Shaping a minibinder against an ArsR family regulator

The target, a DNA-binding ArsR family transcriptional regulator from Pseudomonadota: MTLENASRSLAALGNPVRLSIFRLLVQAGTAGLNVGDIQRHMEIPASTLSHHLSNLAQAGLVQQTRQGREIICTAEFKRMRDTVDFLTAECCQGVALRDKAS

The starting binder, 70 residues long: SEELEEEMREVQALLQFYRDRINALLDQIEEDPDNPEIKEKFLDALDAFLELMAMLIEIAAAIEEEEEQQ

Predicted starting complex, target first:
Amino acid sequence: MTLENASRSLAALGNPVRLSIFRLLVQAGTAGLNVGDIQRHMEIPASTLSHHLSNLAQAGLVQQTRQGREIICTAEFKRMRDTVDFLTAECCQGVALRDKAS
Amino acid sequence: SEELEEEMREVQALLQFYRDRINALLDQIEEDPDNPEIKEKFLDALDAFLELMAMLIEIAAAIEEEEEQQ
Repeated sequence: MTLENASRSLAALGNPVRLSIFRLLVQAGTAGLNVGDIQRHMEIPASTLSHHLSNLAQAGLVQQTRQGREIICTAEFKRMRDTVDFLTAECCQGVALRDKAS
Repeated sequence: SEELEEEMREVQALLQFYRDRINALLDQIEEDPDNPEIKEKFLDALDAFLELMAMLIEIAAAIEEEEEQQ
């Protein structure tokens, strides 16, 4: 896990639409949802959804699997665990706070 | 200031708490993947973690500005 990858995951979830998509896929579980099912729940244009799913996939938060002519989306939890662990290791070592000498 | 440094420590402690809670909930999801209550608790903890990260960034910026004024 790198700082860039952790920052990308954090930034991806900072968008309300992407957070809502991620929430939906977490609730859908390991079966996931195809893009049409996601679009029906989110009620957004197909091109907008495709952009957000690509961003989430590049951030490692959504896995897209081709099954025939469909793409099935699932939430990816491996990146989530690594992301929160990495971010708290950086913040909670107190390096920035301990460098406050005058 | 000491106030900003105390706020930083409090946010860091809460971040560690929610990191541990998120990891515990992810373990529970792995054991019971179709449990909607566990998934909702995970998403609530994630929301709290993200808000705390935003607070941490703001506090760190405020501390840096104080140090530049010395």

The site is largely helical. The binder's first helix runs past the target's Phe77, Arg81, Val84, Asp85 and Cys92, while its second reaches Leu10, Leu13, Phe22, Arg23, Val26, Gln27, Met80 and Leu87. No binder here has been made or tested; structures and outcomes alike are computed. Each variant is compared with the template, the best design so far. Changes are always in the binder, and the residues they touch are the target's.

Ile22 rests on Val84, and Leu50 on Leu13. Can you tell me whether Ile22Glu with Leu50Arg improves affinity? No, predicted affinity drops sharply, and no reliable complex emerges. Both changes put charge against hydrophobic side chains, so either could be responsible.

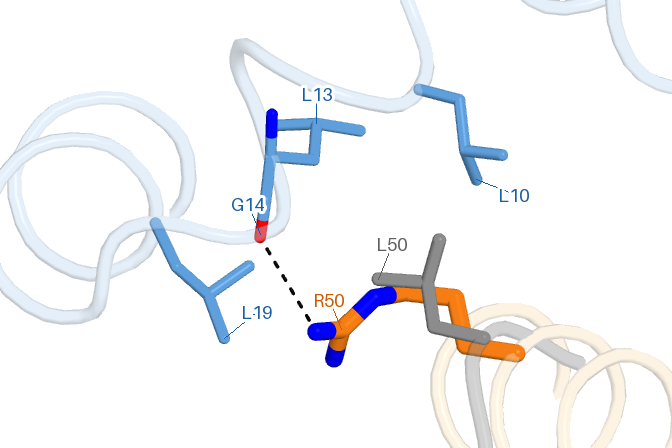
Leu50Arg near Leu10, Leu13 and Leu19, with the old side chain gray, the new one orange and target residues blue. In every panel, a dashed line is a polar contact in that particular model; only those that persist from model to model count as bonds in the text.

Leu43 lies against Arg23, Val26 and Gln27. Is Leu43Ala affinity-enhancing, affinity-reducing or neutral? Affinity-reducing, by prediction. Alanine touches Arg23 and hydrogen-bonds to it through the backbone, but gives up Val26 and Gln27, a loss this template apparently cannot absorb.

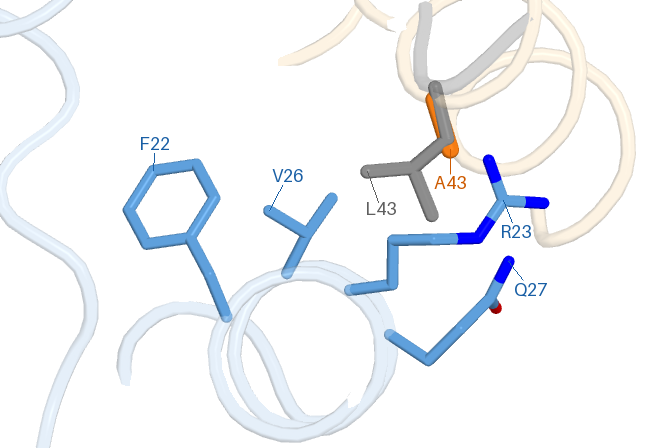
Leu43Ala beside Arg23, Val26 and Gln27.

Leu46 nestles against Phe22 and Met80. Suppose I claim that Leu46Asn binds better: do you agree? You should disagree; the two are predicted to be about equal. Asparagine only grazes Leu13, Phe22 and Met80, so the leucine's packing seems dispensable here.

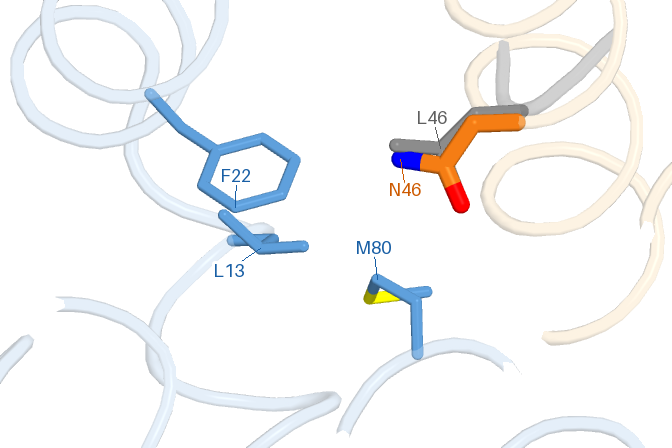
Leu46Asn among Leu13, Phe22 and Met80.

Asp27 forms a salt bridge with Arg81, and Leu43 still covers Arg23, Val26 and Gln27. Does Asp27Glu with Leu43Asp make a better, worse or equivalent binder? A far worse one in the model, with no dependable placement. Carboxylate beside Val26 may be costly, though the lengthened acid at 27 could also contribute.

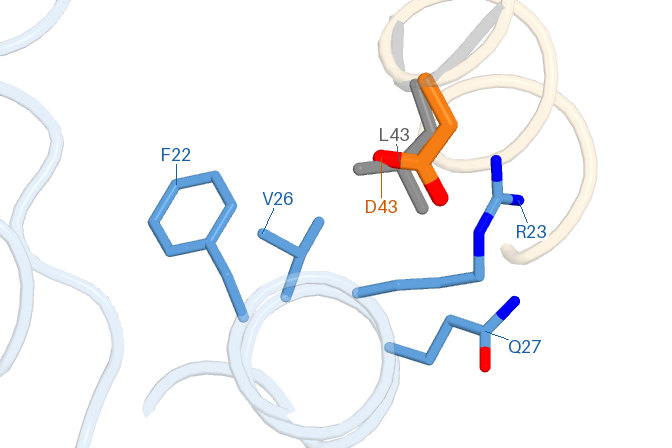
Leu43Asp near Arg23, Val26 and Gln27, with the variant laid onto the earlier design's pose.

Arg19 lies along Val84, Asp85 and Thr88. If we built Arg19Glu together with Leu43Ala, which shortens the side chain facing Val26, would it beat the template? Probably not; it is expected to fall far short, and its position is unresolved. Leu43Ala alone costs less, suggesting that glutamate adds a penalty, perhaps repulsion from Asp85.

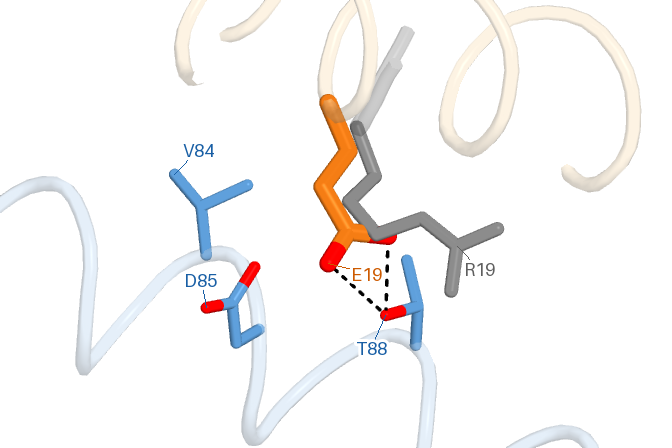
Arg19Glu beside Val84, Asp85 and Thr88.

Phe49 covers Val84, Leu87 and Thr88. Would you say that Phe49Asn, combined with Leu43Phe opposite Arg23, Val26 and Gln27, improves affinity? No, computed affinity falls steeply, leaving no trustworthy complex. Asparagine may uncover a hydrophobic patch, or the ring at 43 may crowd its neighbours; we cannot separate the two.

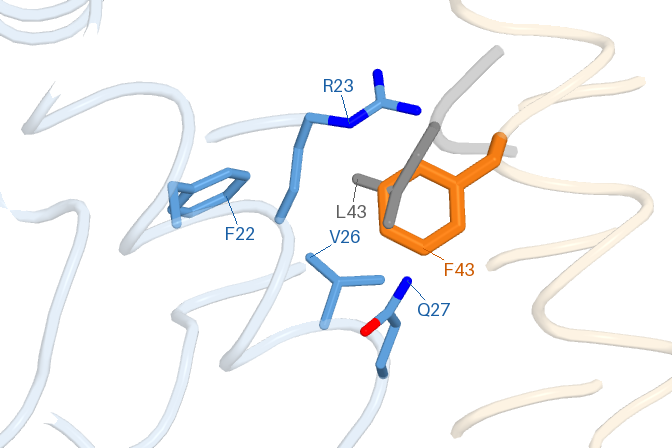
Leu43Phe beside Phe22, Arg23, Val26 and Gln27.

Leu26 leans on Phe77 and Arg81. How would you categorise Leu26Arg? Strongly affinity-reducing, in the prediction, with no convincing fit. It probably forces a positive charge into a hydrophobic contact right beside the target's own arginine.

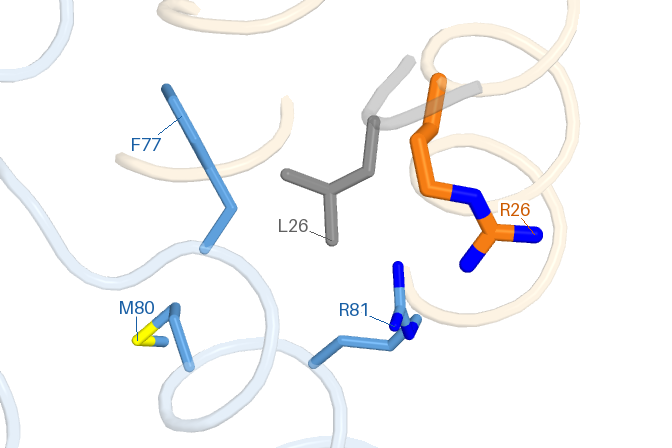
Leu26Arg near Phe77, Met80 and Arg81.

Lys39 touches Val26 and Gln27, hydrogen-bonding to the latter's backbone, while Glu58 has no lasting target contact. Lys39Leu with Glu58Ala binds better: agree or disagree? Agree, as modelled, and this becomes the template. Leu39 keeps Val26, Ala58 stays clear of the target, and the binder's loop residue Asp34 gains hydrogen bonding to Thr30. Leucine plausibly suits the nonpolar valine, but neither change is tested alone.

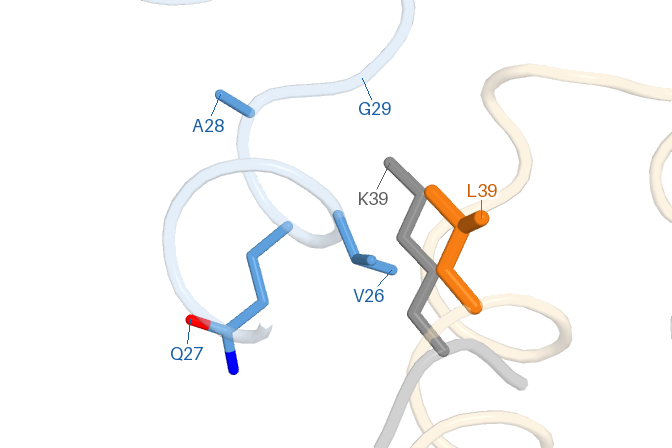
Lys39Leu near Val26, Gln27 and Gly29.

Return to Phe49, over Val84, Leu87 and Thr88. Is Phe49Gln better, worse or equivalent? Worse, by prediction. Glutamine hydrogen-bonds to Thr88 but abandons Val84 and Leu87, and that bond seems poor payment for the lost hydrophobic cover.

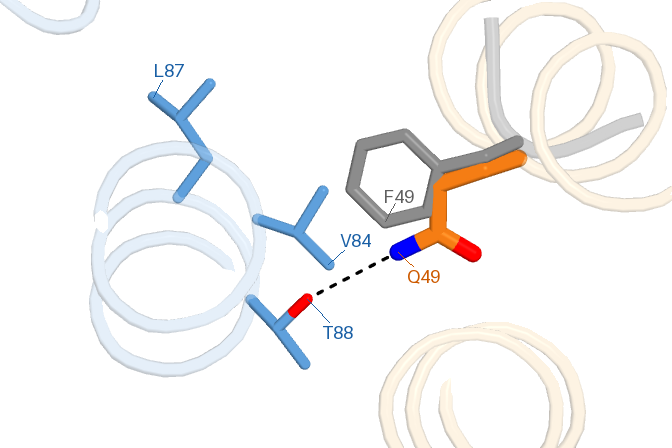
Phe49Gln facing Val84, Leu87 and Thr88.

Glu40 makes a salt bridge with Arg23 and a hydrogen bond with Gln27. Would Glu40Lys, if built, beat the template? Probably not; the model has them about even. Lysine finds no stable partner, which suggests that those polar links are worth little, perhaps because water competes for them.

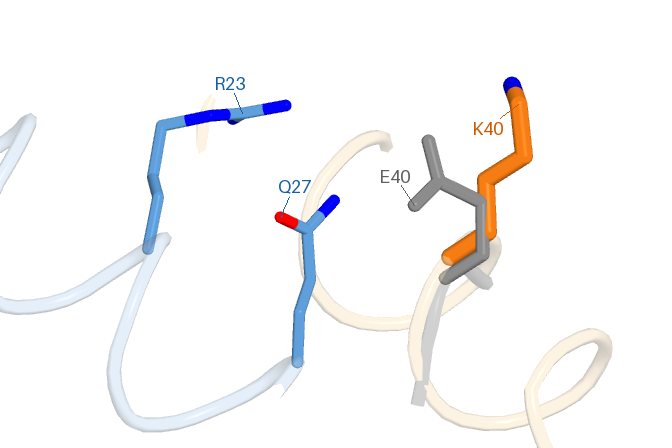
Glu40Lys near Arg23 and Gln27.

Leu43 meets Arg23, Val26 and Gln27 in this template too. Tell me, does Leu43Ala improve affinity here? Yes, predicted affinity improves, and the change is carried forward. Alanine again keeps only Arg23, but now the binder's Leu39 reaches Phe77 and its Asp47 settles against Arg23. Perhaps the smaller residue permits a fit that pays only with Leu39 present. The same change can fare differently in different backgrounds.

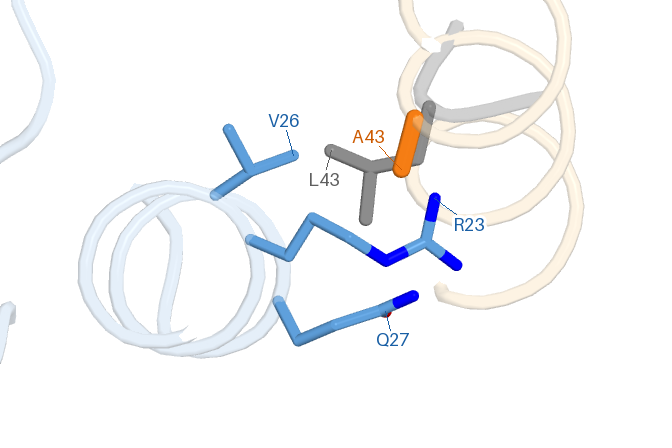
Leu43Ala beside Arg23, Val26 and Gln27.

Gln12 hydrogen-bonds to the backbone of Cys91 and touches Cys92 and Val95; Asp47 pairs with Arg23. Which category fits Gln12Glu with Asp47Glu? Affinity-neutral, as computed, so the template stays. Glu12 retains only Cys92, while Glu47 preserves the salt bridge and reaches Leu19. The losses may be minor, or the changes may offset each other.

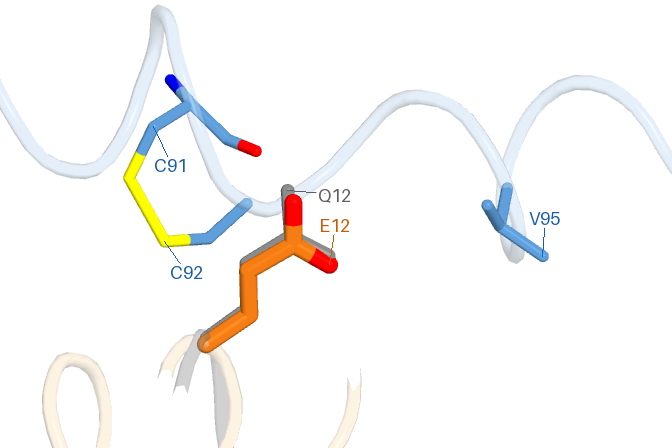
Gln12Glu near Cys91, Cys92 and Val95.

Asn23 hydrogen-bonds to Arg81 and Asp85, and Met53 touches Leu10 and Leu87. Would you agree that Asn23His with Met53Phe binds better? Disagree; it is predicted to bind far worse. His23 keeps Asp85 but loses Arg81, while Phe53 keeps both leucines and adds Cys91. These contacts hardly explain so large a fall, and either change could be at fault.

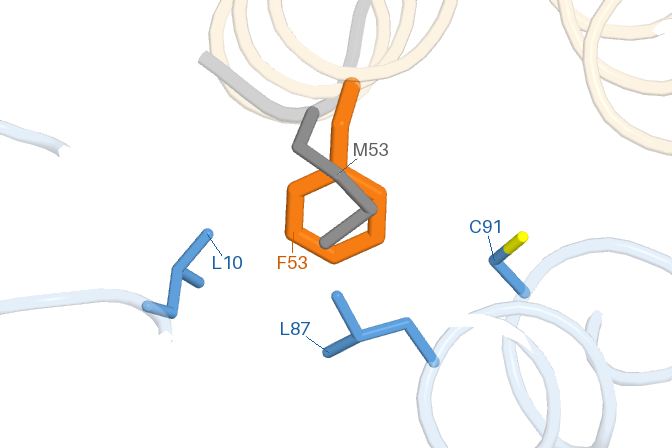
Met53Phe among Leu10, Leu87 and Cys91.

Glu5 makes no persistent contact, and Leu56 touches Cys91. How do you rate Glu5Arg with Leu56Tyr: better, worse or equivalent? Equivalent, in the model. Arg5 remains unengaged and Tyr56 simply takes over Cys91, so the larger ring apparently finds nothing more to hold.

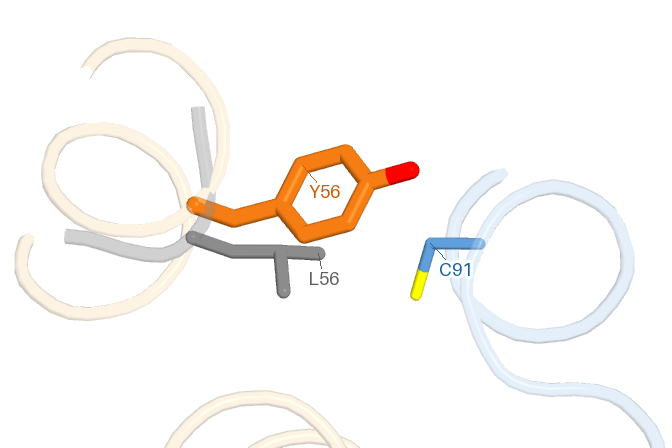
Leu56Tyr beside Cys91.

Arg19 now forms a salt bridge with Asp85 and a hydrogen bond with Thr88, besides touching Val84; Asp47 still pairs with Arg23. Would Arg19Tyr with Asp47Val outdo the template? Probably not; it is expected to fall far short, with no credible bound arrangement. Each change removes a charged partner, a likely cost that we cannot apportion.

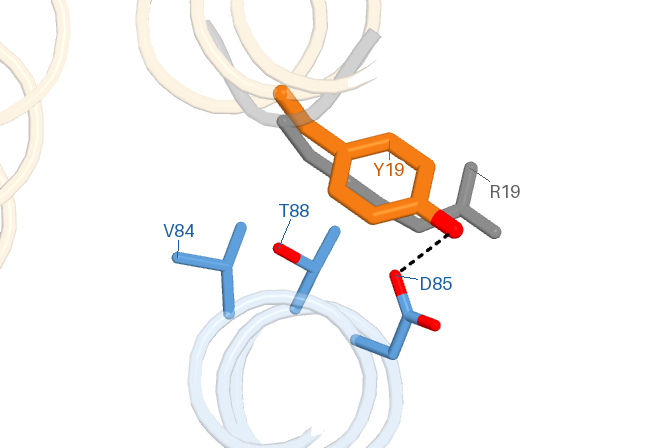
Arg19Tyr near Val84, Asp85 and Thr88.

Phe42 sits among Val26, Phe77 and Met80. Can you say whether Phe42Tyr improves affinity? No, modelled affinity drops sharply. Tyrosine keeps Val26 and Phe77 but loses Met80, and the binder's Leu39 loses Phe77. This nonpolar pocket probably offers the hydroxyl neither room nor a partner.

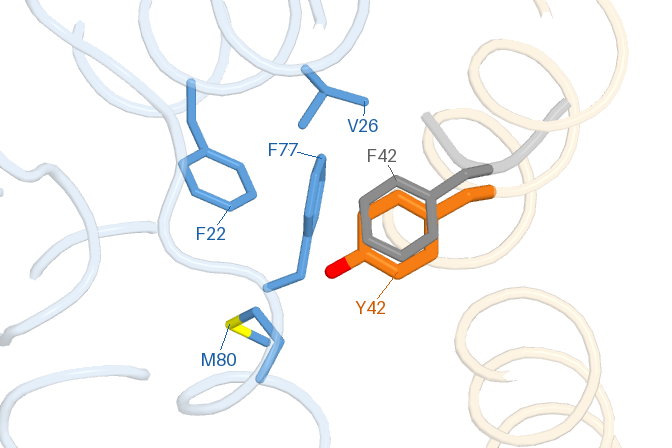
Phe42Tyr among Phe22, Val26, Phe77 and Met80.

Phe49 still spans Val84, Leu87 and Thr88. Is Phe49Trp enhancing, reducing or neutral? Affinity-enhancing, by prediction, and it joins the template. Tryptophan holds Val84 and Leu87, extends to Leu10 and hydrogen-bonds to Thr88. It seems to supply the polar link that glutamine offers without sacrificing hydrophobic cover.

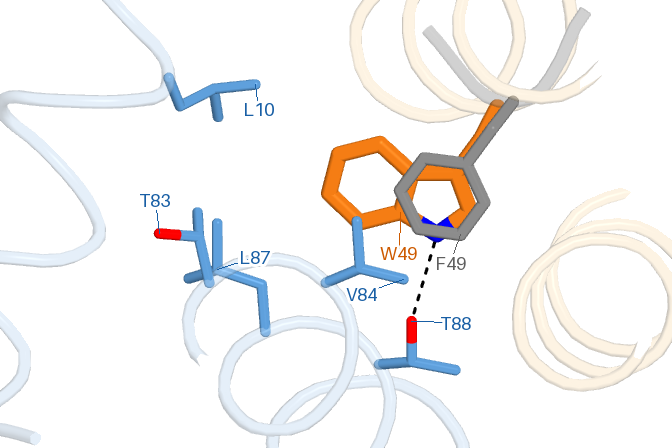
Phe49Trp among Leu10, Val84, Leu87 and Thr88.

The best design overall carries Lys39Leu, Leu43Ala, Phe49Trp and Glu58Ala. It is predicted to bind far better than the start, with a confidently modelled interface.

Its sequence: SEELEEEMREVQALLQFYRDRINALLDQIEEDPDNPEILEKFADALDAWLELMAMLIAIAAAIEEEEEQQ

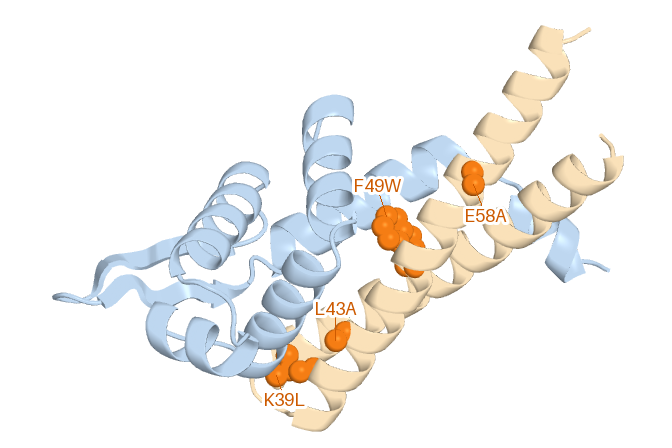
The final complex, target pale blue and binder pale orange, with side chains that differ from the start as orange spheres.

So what does this target want? The predictions favor a hydrophobic centre: binder Phe42 among the target's Val26, Phe77 and Met80, binder Leu26 against Phe77, and at binder position 49 a large aromatic, best of all tryptophan, over the target's Leu10, Val84 and Leu87. They favor a small alanine at 43, but only alongside Leu39 and Ala58.

Around that centre, they support keeping the binder's Arg19 near the target's Asp85, its Asn23 between Arg81 and Asp85, and acids at 27 and 47 facing Arg81 and Arg23. Nonpolar Ile22, Leu50 and Met53 also look worth keeping, though all this evidence comes from paired changes. Binder positions 5, 12, 40, 46 and 56 appear more forgiving. The predictions argue against charge on the hydrophobic patches, an acid facing the target's Asp85, a hydroxyl on the ring at 42, and trading the aromatic at 49 for an amide.